# Minibinder design against a Mor transcription activator family protein

A lone glutamine sits among the alanines, leucines, valines and methionines of a largely helical site on the target, a Mor transcription activator family protein from Azonexus. All structures and outcomes here are model predictions, untested by experiment.

Target sequence, possibly one domain of the protein: MPDLFADQSMMEPLWRQLPGGMHPTLVEMAEHMYLHLVADQAAAALGHDHLAQIVIGQVDRVAAACGGSSFYLPRGILSRLSERDRQIAARFNGRNKRELAREYDLTEMRIDQIVAAVRLADFQRRQGKLDLPD

Starting binder, 81 residues: MEEKKIAYAVLKGIFITFLALLKMKKEGKISPSLEEYLKLSEEEEKKIEEKIKEILKKAKNLEEALDFAIEIVKEEYKKNQ

Predicted starting complex, target first:
Amino acid sequence: MPDLFADQSMMEPLWRQLPGGMHPTLVEMAEHMYLHLVADQAAAALGHDHLAQIVIGQVDRVAAACGGSSFYLPRGILSRLSERDRQIAARFNGRNKRELAREYDLTEMRIDQIVAAVRLADFQRRQGKLDLPD
Amino acid sequence: MEEKKIAYAVLKGIFITFLALLKMKKEGKISPSLEEYLKLSEEEEKKIEEKIKEILKKAKNLEEALDFAIEIVKEEYKKNQ
Repeated sequence: MPDLFADQSMMEPLWRQLPGGMHPTLVEMAEHMYLHLVADQAAAALGHDHLAQIVIGQVDRVAAACGGSSFYLPRGILSRLSERDRQIAARFNGRNKRELAREYDLTEMRIDQIVAAVRLADFQRRQGKLDLPD
Repeated sequence: MEEKKIAYAVLKGIFITFLALLKMKKEGKISPSLEEYLKLSEEEEKKIEEKIKEILKKAKNLEEALDFAIEIVKEEYKKNQ
């Protein structure tokens, strides 16, 4: 099946590489900067992954200059999501956080963090549970 | 050169979004998205273009151009505190 939501495919290189916990205003800045660059014929020649890296780096530098200390979680946290983490996120229904925390021997806060990280990594999903093939 | 066209586009994106952030901060608004502030006046576009041209005259590659751009961002932010 062809991917009918190409705009969402276009965002994947940025969303995949965003550091966890980035302030929503900074995420919005990164998204607009990235969309501007991928739409430009000359800039697009760098490739979408490279543009995403430039955007994230520049937003981080602007935040450090303008908003106090910048933050950056190692990219490995998002890229190393374990099978456990994906199972936790898949089972999460909003009412079973305590049960999941007990079962996996984690805090409820850690469950929230894992669910958020998996959802960030899986941002191409629409309509709740749509998995699109590559 | 294709490299300079790419650098121009990247620098323009940075300055447009930074200027929008400054506008939003000056107005003290919390709720509006950054999108409202991305529209540029003719004067603003001209100022951005001039800054980009100056950077590209002295930068030897994209990495150096980005370094110069962030120094400009730092100075502009200080003026608006």

Each round makes one swap in the baseline, the best binder so far.

## Round 1: I14T

With I14T, predicted affinity rises sharply. The starting binder has no reliable placement on the target, whereas the new Thr14, in helix 1, hydrogen bonds to target Gln58. A hydroxyl can pair with glutamine's amide as isoleucine cannot, which may help fix the binder in place. This design becomes the baseline.

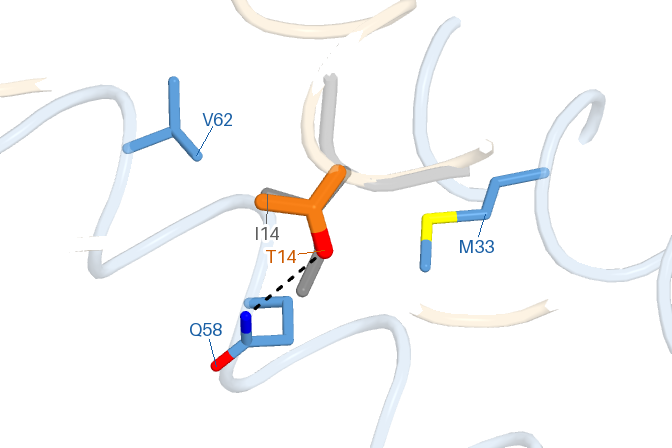
I14T near target Met33, Gln58 and Val62, with the old side chain gray, the new one orange and target residues blue. Here and below, any dashes link polar atoms that lie close in one sampled model; the text goes by what most predictions agree on, which may be fewer bonds.

## Round 2: L38Q

L38Q is predicted to be very damaging. Leu38 in helix 2 rests against target His32, while glutamine finds no lasting partner. The binder shifts, and its Ile6 and Val10 lose their target contacts. A nonpolar surface seems to suit the histidine ring better. The baseline stands.

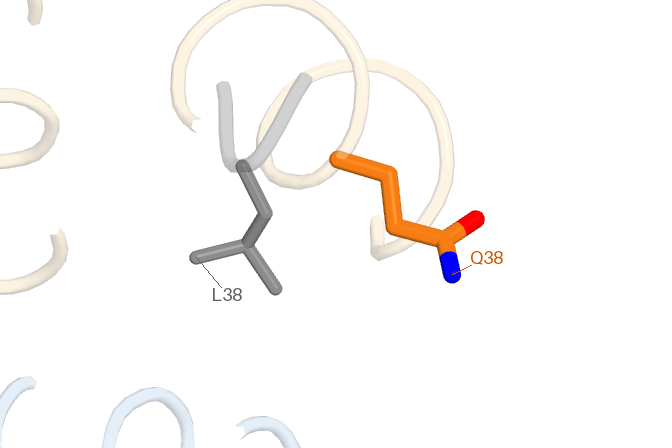
Position 38 before and after L38Q, with no target residue close enough to draw.

## Round 3: Y77K

Y77K is predicted to be tolerated, with no clear gain. Tyr77 in helix 4 lies against target Cys66 and hydrogen bonds to its backbone. Lysine keeps the packing in a shifted pose but loses the bond, which therefore looks dispensable. Tyr77 stays.

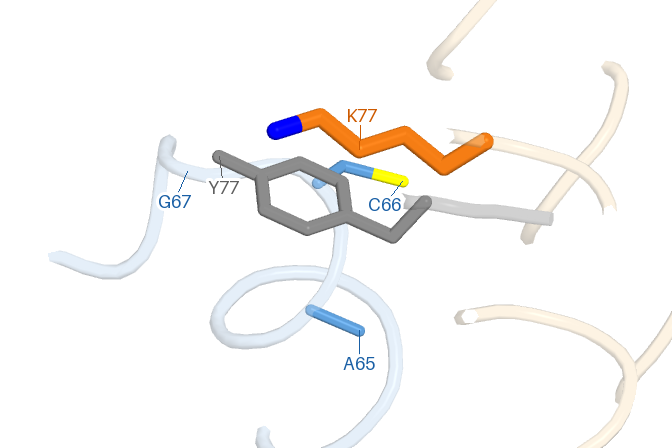
Y77K beside target Ala65, Cys66 and Gly67.

## Round 4: E35D

E35D comes out level in the prediction. Glu35 in helix 2 leans on target His32. As the pose shifts, the shorter aspartate hydrogen bonds to that histidine but sits near the like charge of target Glu28, and these effects may cancel. The swap is not kept.

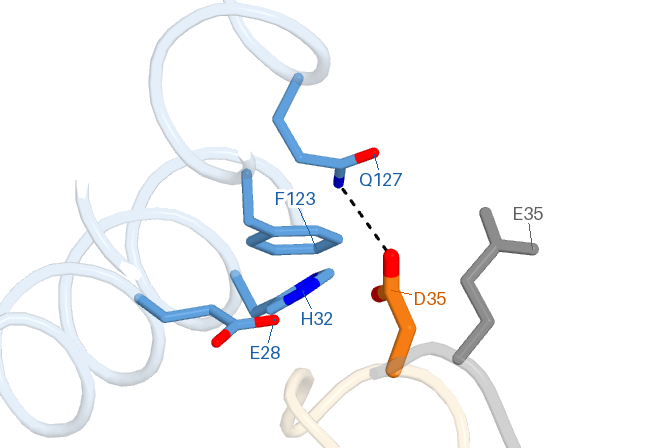
E35D with target Glu28, His32, Phe123 and Gln127.

## Round 5: K5T

The K5T variant is predicted to bind worse. Both lysine and threonine touch target Ala42, so the contacts do not explain the drop. One possibility is that beta-branched threonine fits helix 1 less comfortably. Lys5 remains.

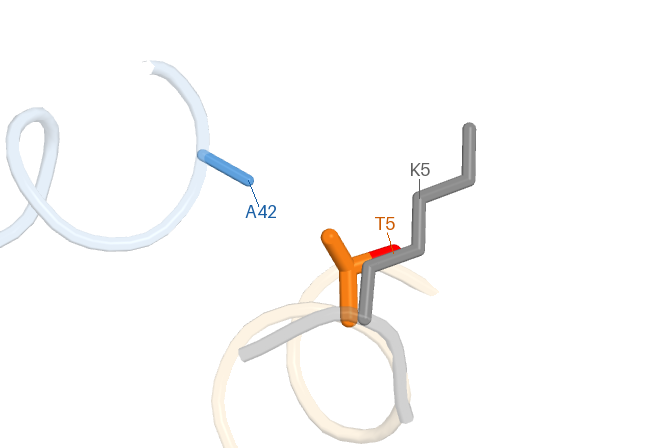
K5T next to target Ala42.

## Round 6: I30Y

I30Y leaves predicted affinity about the same. Ile30, in a binder loop, has no persistent target contact. Tyrosine reaches target His23 and Thr25 and hydrogen bonds to the latter, but these additions bring no evident benefit. The baseline is unchanged.

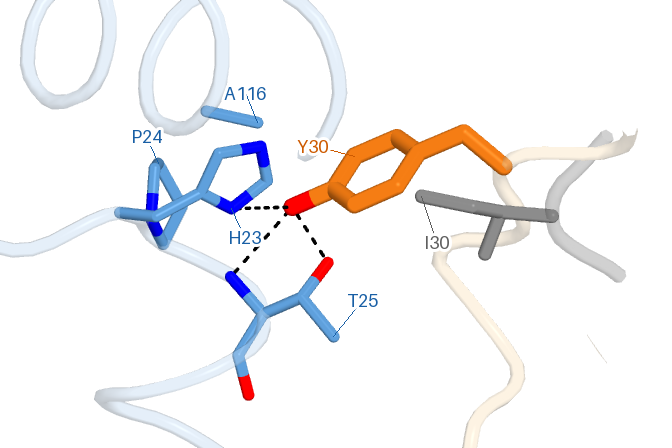
I30Y with target His23, Pro24, Thr25 and Ala116.

## Round 7: V73D

V73D is expected to hurt badly. Val73 in helix 4 only grazes target Val62, Ala65 and Cys66. Aspartate loses even that, and binder Met24 parts from target Thr25. A charge is probably costly beside so nonpolar a patch, and the swap is dropped.

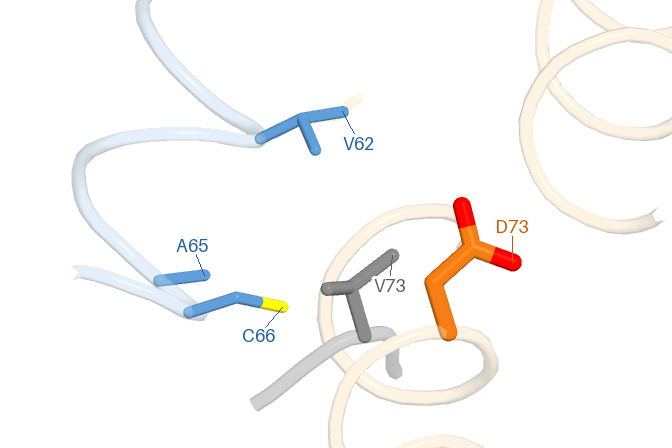
V73D facing target Val62, Ala65 and Cys66.

## Round 8: Y77S

Y77S is predicted to be neutral. Serine gives up tyrosine's contacts with target Cys66 and hydrogen bonds to the backbone of target Ala65. Together with the lysine result, this suggests that position 77 needs no aromatic ring. The baseline keeps tyrosine.

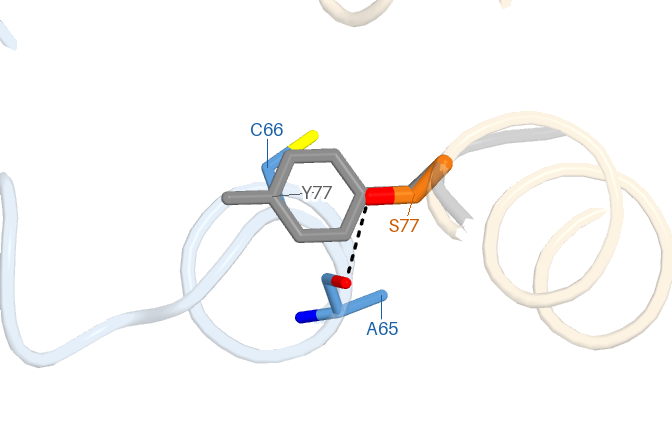
Y77S beside target Ala65 and Cys66.

## Round 9: L66V

Predicted affinity falls steeply with L66V. This helix 4 position meets target Gln58 as either leucine or valine, but the pose changes. The retained contact does not explain the loss; valine's shorter reach or weaker preference for helices might. Leu66 stays.

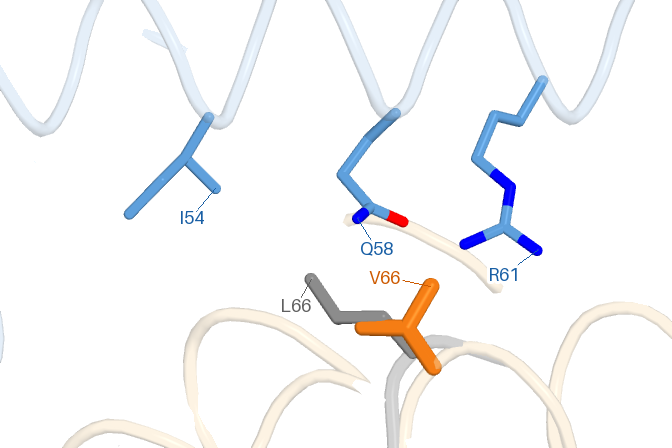
L66V near target Ile54, Gln58 and Arg61.

## Round 10: K74W

K74W comes out far behind in the prediction. Tryptophan, like lysine, lies against target Ala65 from helix 4, but binder Ile6 loses target Ala43. The rigid ring may fit less well than a flexible chain, though the contacts leave the cause unclear. The swap is set aside.

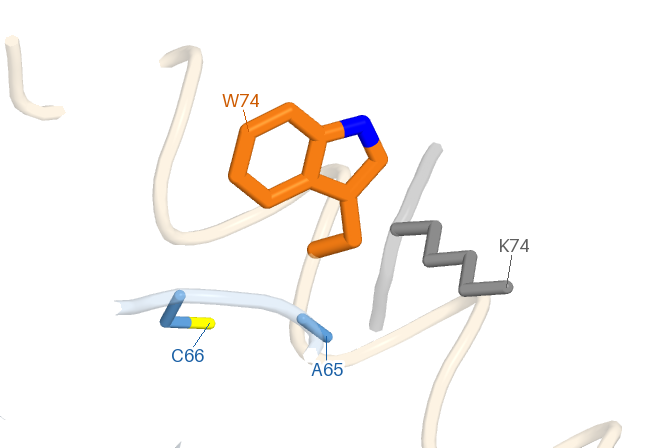
K74W next to target Ala65 and Cys66.

## Round 11: F18I

The F18I variant is predicted to bind much worse. Phe18 in helix 1 spans target Val62 and Cys66, whereas isoleucine touches Met29 and Val62. The binder moves and gains backbone hydrogen bonds to target Leu130 and Leu132, which do not compensate. The broad ring probably fills this hydrophobic patch better, and it is retained.

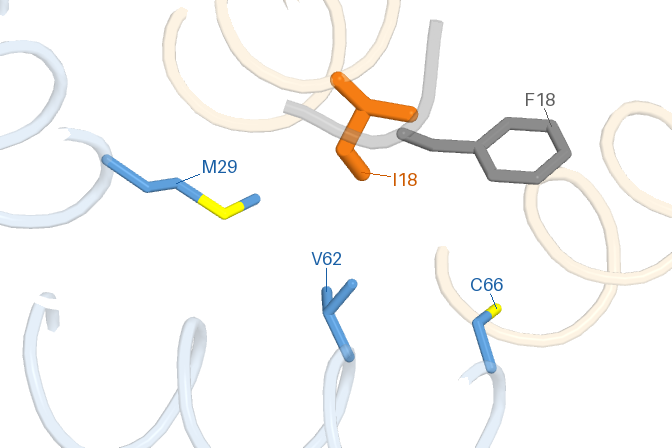
F18I with target Met29, Val62 and Cys66.

## Round 12: V73M

V73M is predicted to be strongly damaging. Methionine turns valine's glancing contacts into fuller packing against target Val62, yet binder Ile6 loses target Ala43 and binder Met24 loses target Thr25. Since aspartate also fares poorly, the position appears to need a side chain both compact and nonpolar. Val73 stays.

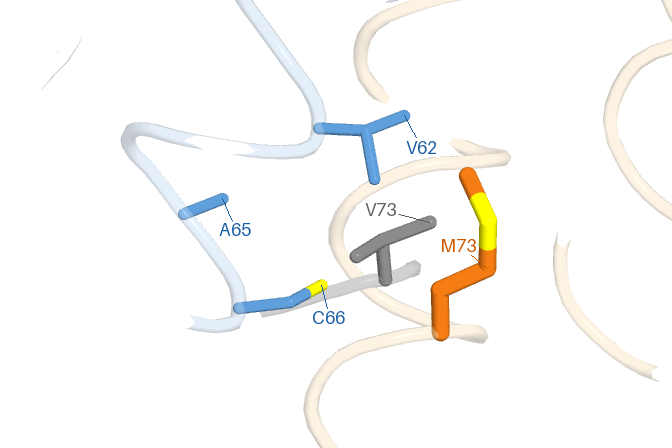
V73M facing target Val62, Ala65 and Cys66.

## Round 13: L38F

L38F is predicted to be advantageous. Phenylalanine keeps leucine's contact with target His32 and extends to target Met29, although binder Leu21 loses target Phe71. Aromatic rings pair well with histidine and methionine, and a preference for nonpolar surface would also fit the glutamine result. The swap joins I14T in the baseline.

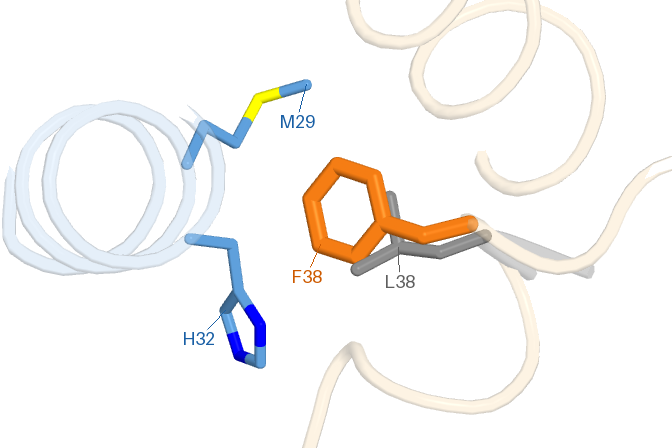
L38F against target Met29 and His32.

## Round 14: G13Q

G13Q comes out ahead in the prediction. Gly13 in helix 1 just brushes target Met33. In an adjusted pose, glutamine lies along target Met33, His36 and Leu37. It probably fills space that glycine leaves empty and may also steady the helix. The baseline takes it on.

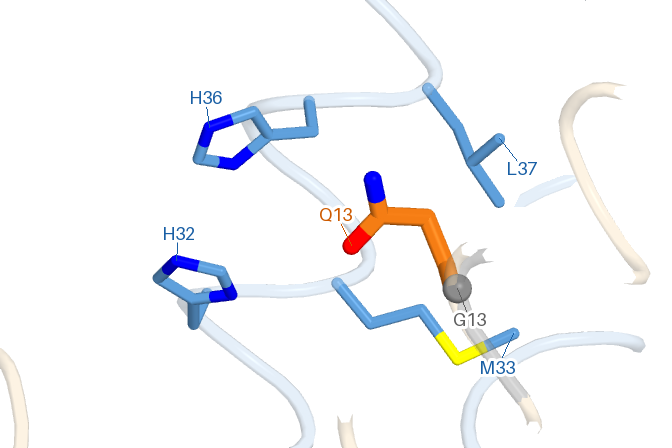
G13Q with target His32, Met33, His36 and Leu37.

## Round 15: K26L

K26L makes little difference to predicted binding. Neither side chain at this helix 1 position stays in touch with the target, so the added hydrophobic surface has no obvious partner there. Binder Leu34 loses target Met29 at no clear cost. Lys26 remains.

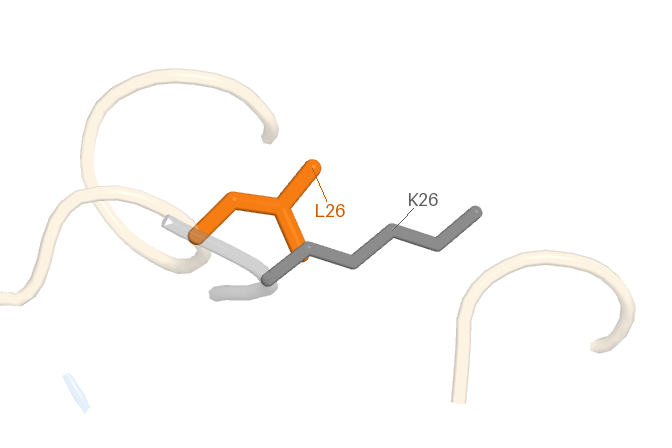
Position 26 before and after K26L, with no target residue near enough to show.

## Round 16: V10P

V10P is expected to hurt a great deal. Val10 sits against target Leu37, a contact proline loses. The pose shifts, and binder Ile6 leaves target Ala42 and Ala43. Proline lacks the backbone hydrogen needed for helical bonding, so it probably distorts helix 1. The swap is discarded.

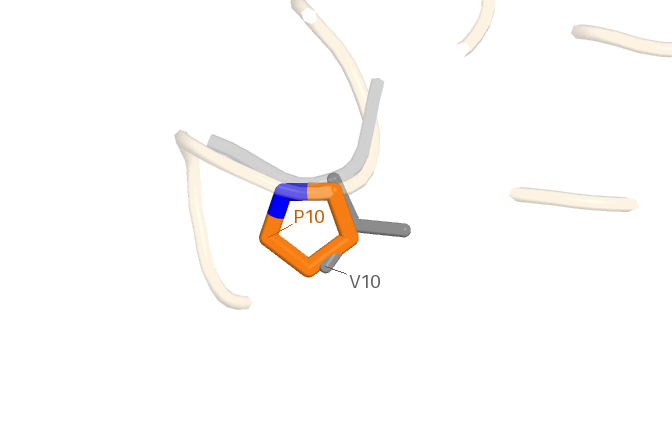
Position 10 before and after V10P, with no target residue within drawing range.

## Round 17: L21I

The L21I variant is predicted to bind about as well as the baseline. Leu21 in helix 1 nestles against target Met29, Val62 and Ala63. Isoleucine keeps these and adds target Cys66 and Phe71, so either hydrophobic shape seems adequate. Leucine stays.

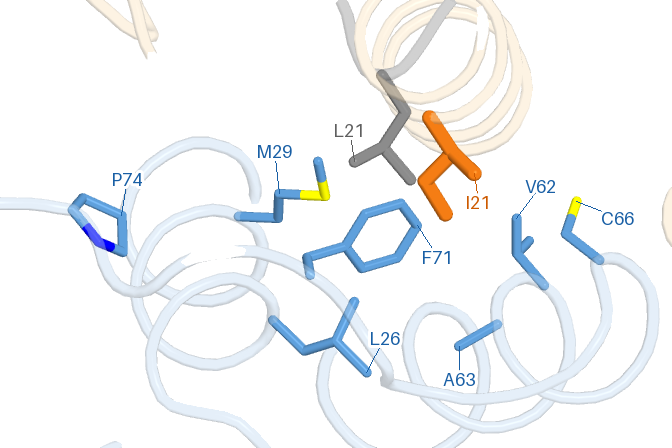
L21I among target Leu26, Met29, Val62, Ala63, Cys66, Phe71 and Pro74.

## Round 18: N80S

Predicted affinity holds steady with N80S. Position 80, at the end of helix 4, has no stable target contact as asparagine or serine, which fits the lack of effect. The swap is not carried forward.

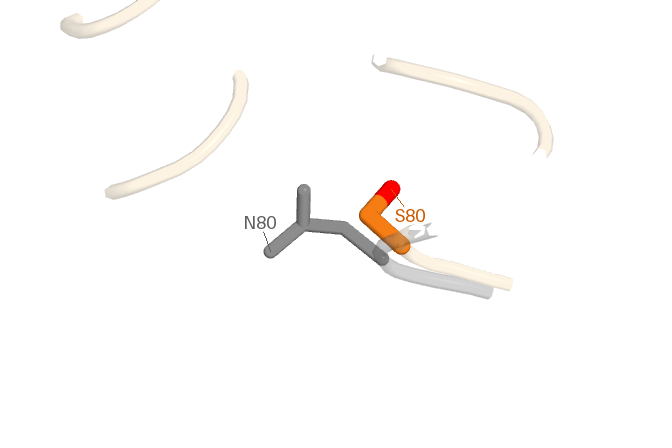
Position 80 before and after N80S, with no target residue close enough to appear.

## The resulting binder

The best design, from round 14, combines I14T, L38F and G13Q. It is predicted to bind far better than the starting binder, with a confidently modelled interface.

Final sequence: MEEKKIAYAVLKQTFITFLALLKMKKEGKISPSLEEYFKLSEEEEKKIEEKIKEILKKAKNLEEALDFAIEIVKEEYKKNQ

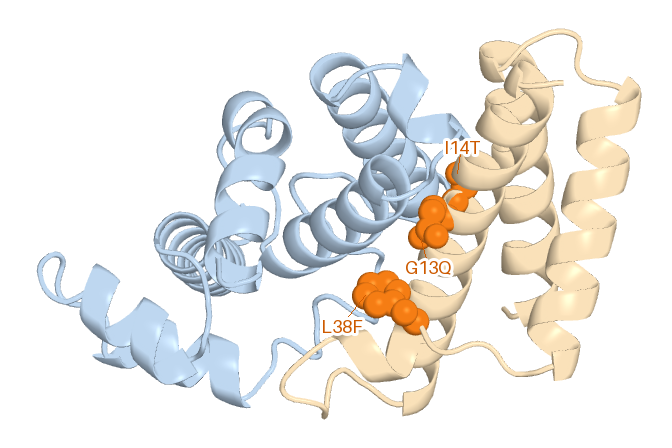
The final complex, with the target pale blue, the binder pale orange and the side chains changed from the start as orange spheres.

## What the target favors

The predictions favor a largely nonpolar interface with a well-placed hydroxyl, that of binder Thr14, bonded to target Gln58. Along helix 1, Ile6 and Val10 cover target Ala42, Ala43, Leu46 and Leu37, and position 13 does better with glutamine than glycine against target Met33, His36 and Leu37. The patch around target Met29, Val62 and Cys66 favors phenylalanine at binder position 18 and accepts leucine or isoleucine at 21. In helix 2, phenylalanine is the best residue tried at 38, against target Met29 and His32.

Helix 4 is favored with Leu66 against target Gln58, compact Val73 near target Val62, and Lys74 against target Ala65. Binder Lys29 and Asp67 form modelled salt bridges to target Glu28 and Arg61, though neither is tested by a swap. Binder positions 26, 30, 35, 77 and 80 tolerate the swaps tried, and extra contacts alone do not ensure a gain.

The predictions argue against proline at binder position 10, glutamine at 38, charge or extra length at 73, tryptophan at 74, and the shorter, beta-branched replacements tried at 5, 18 and 66.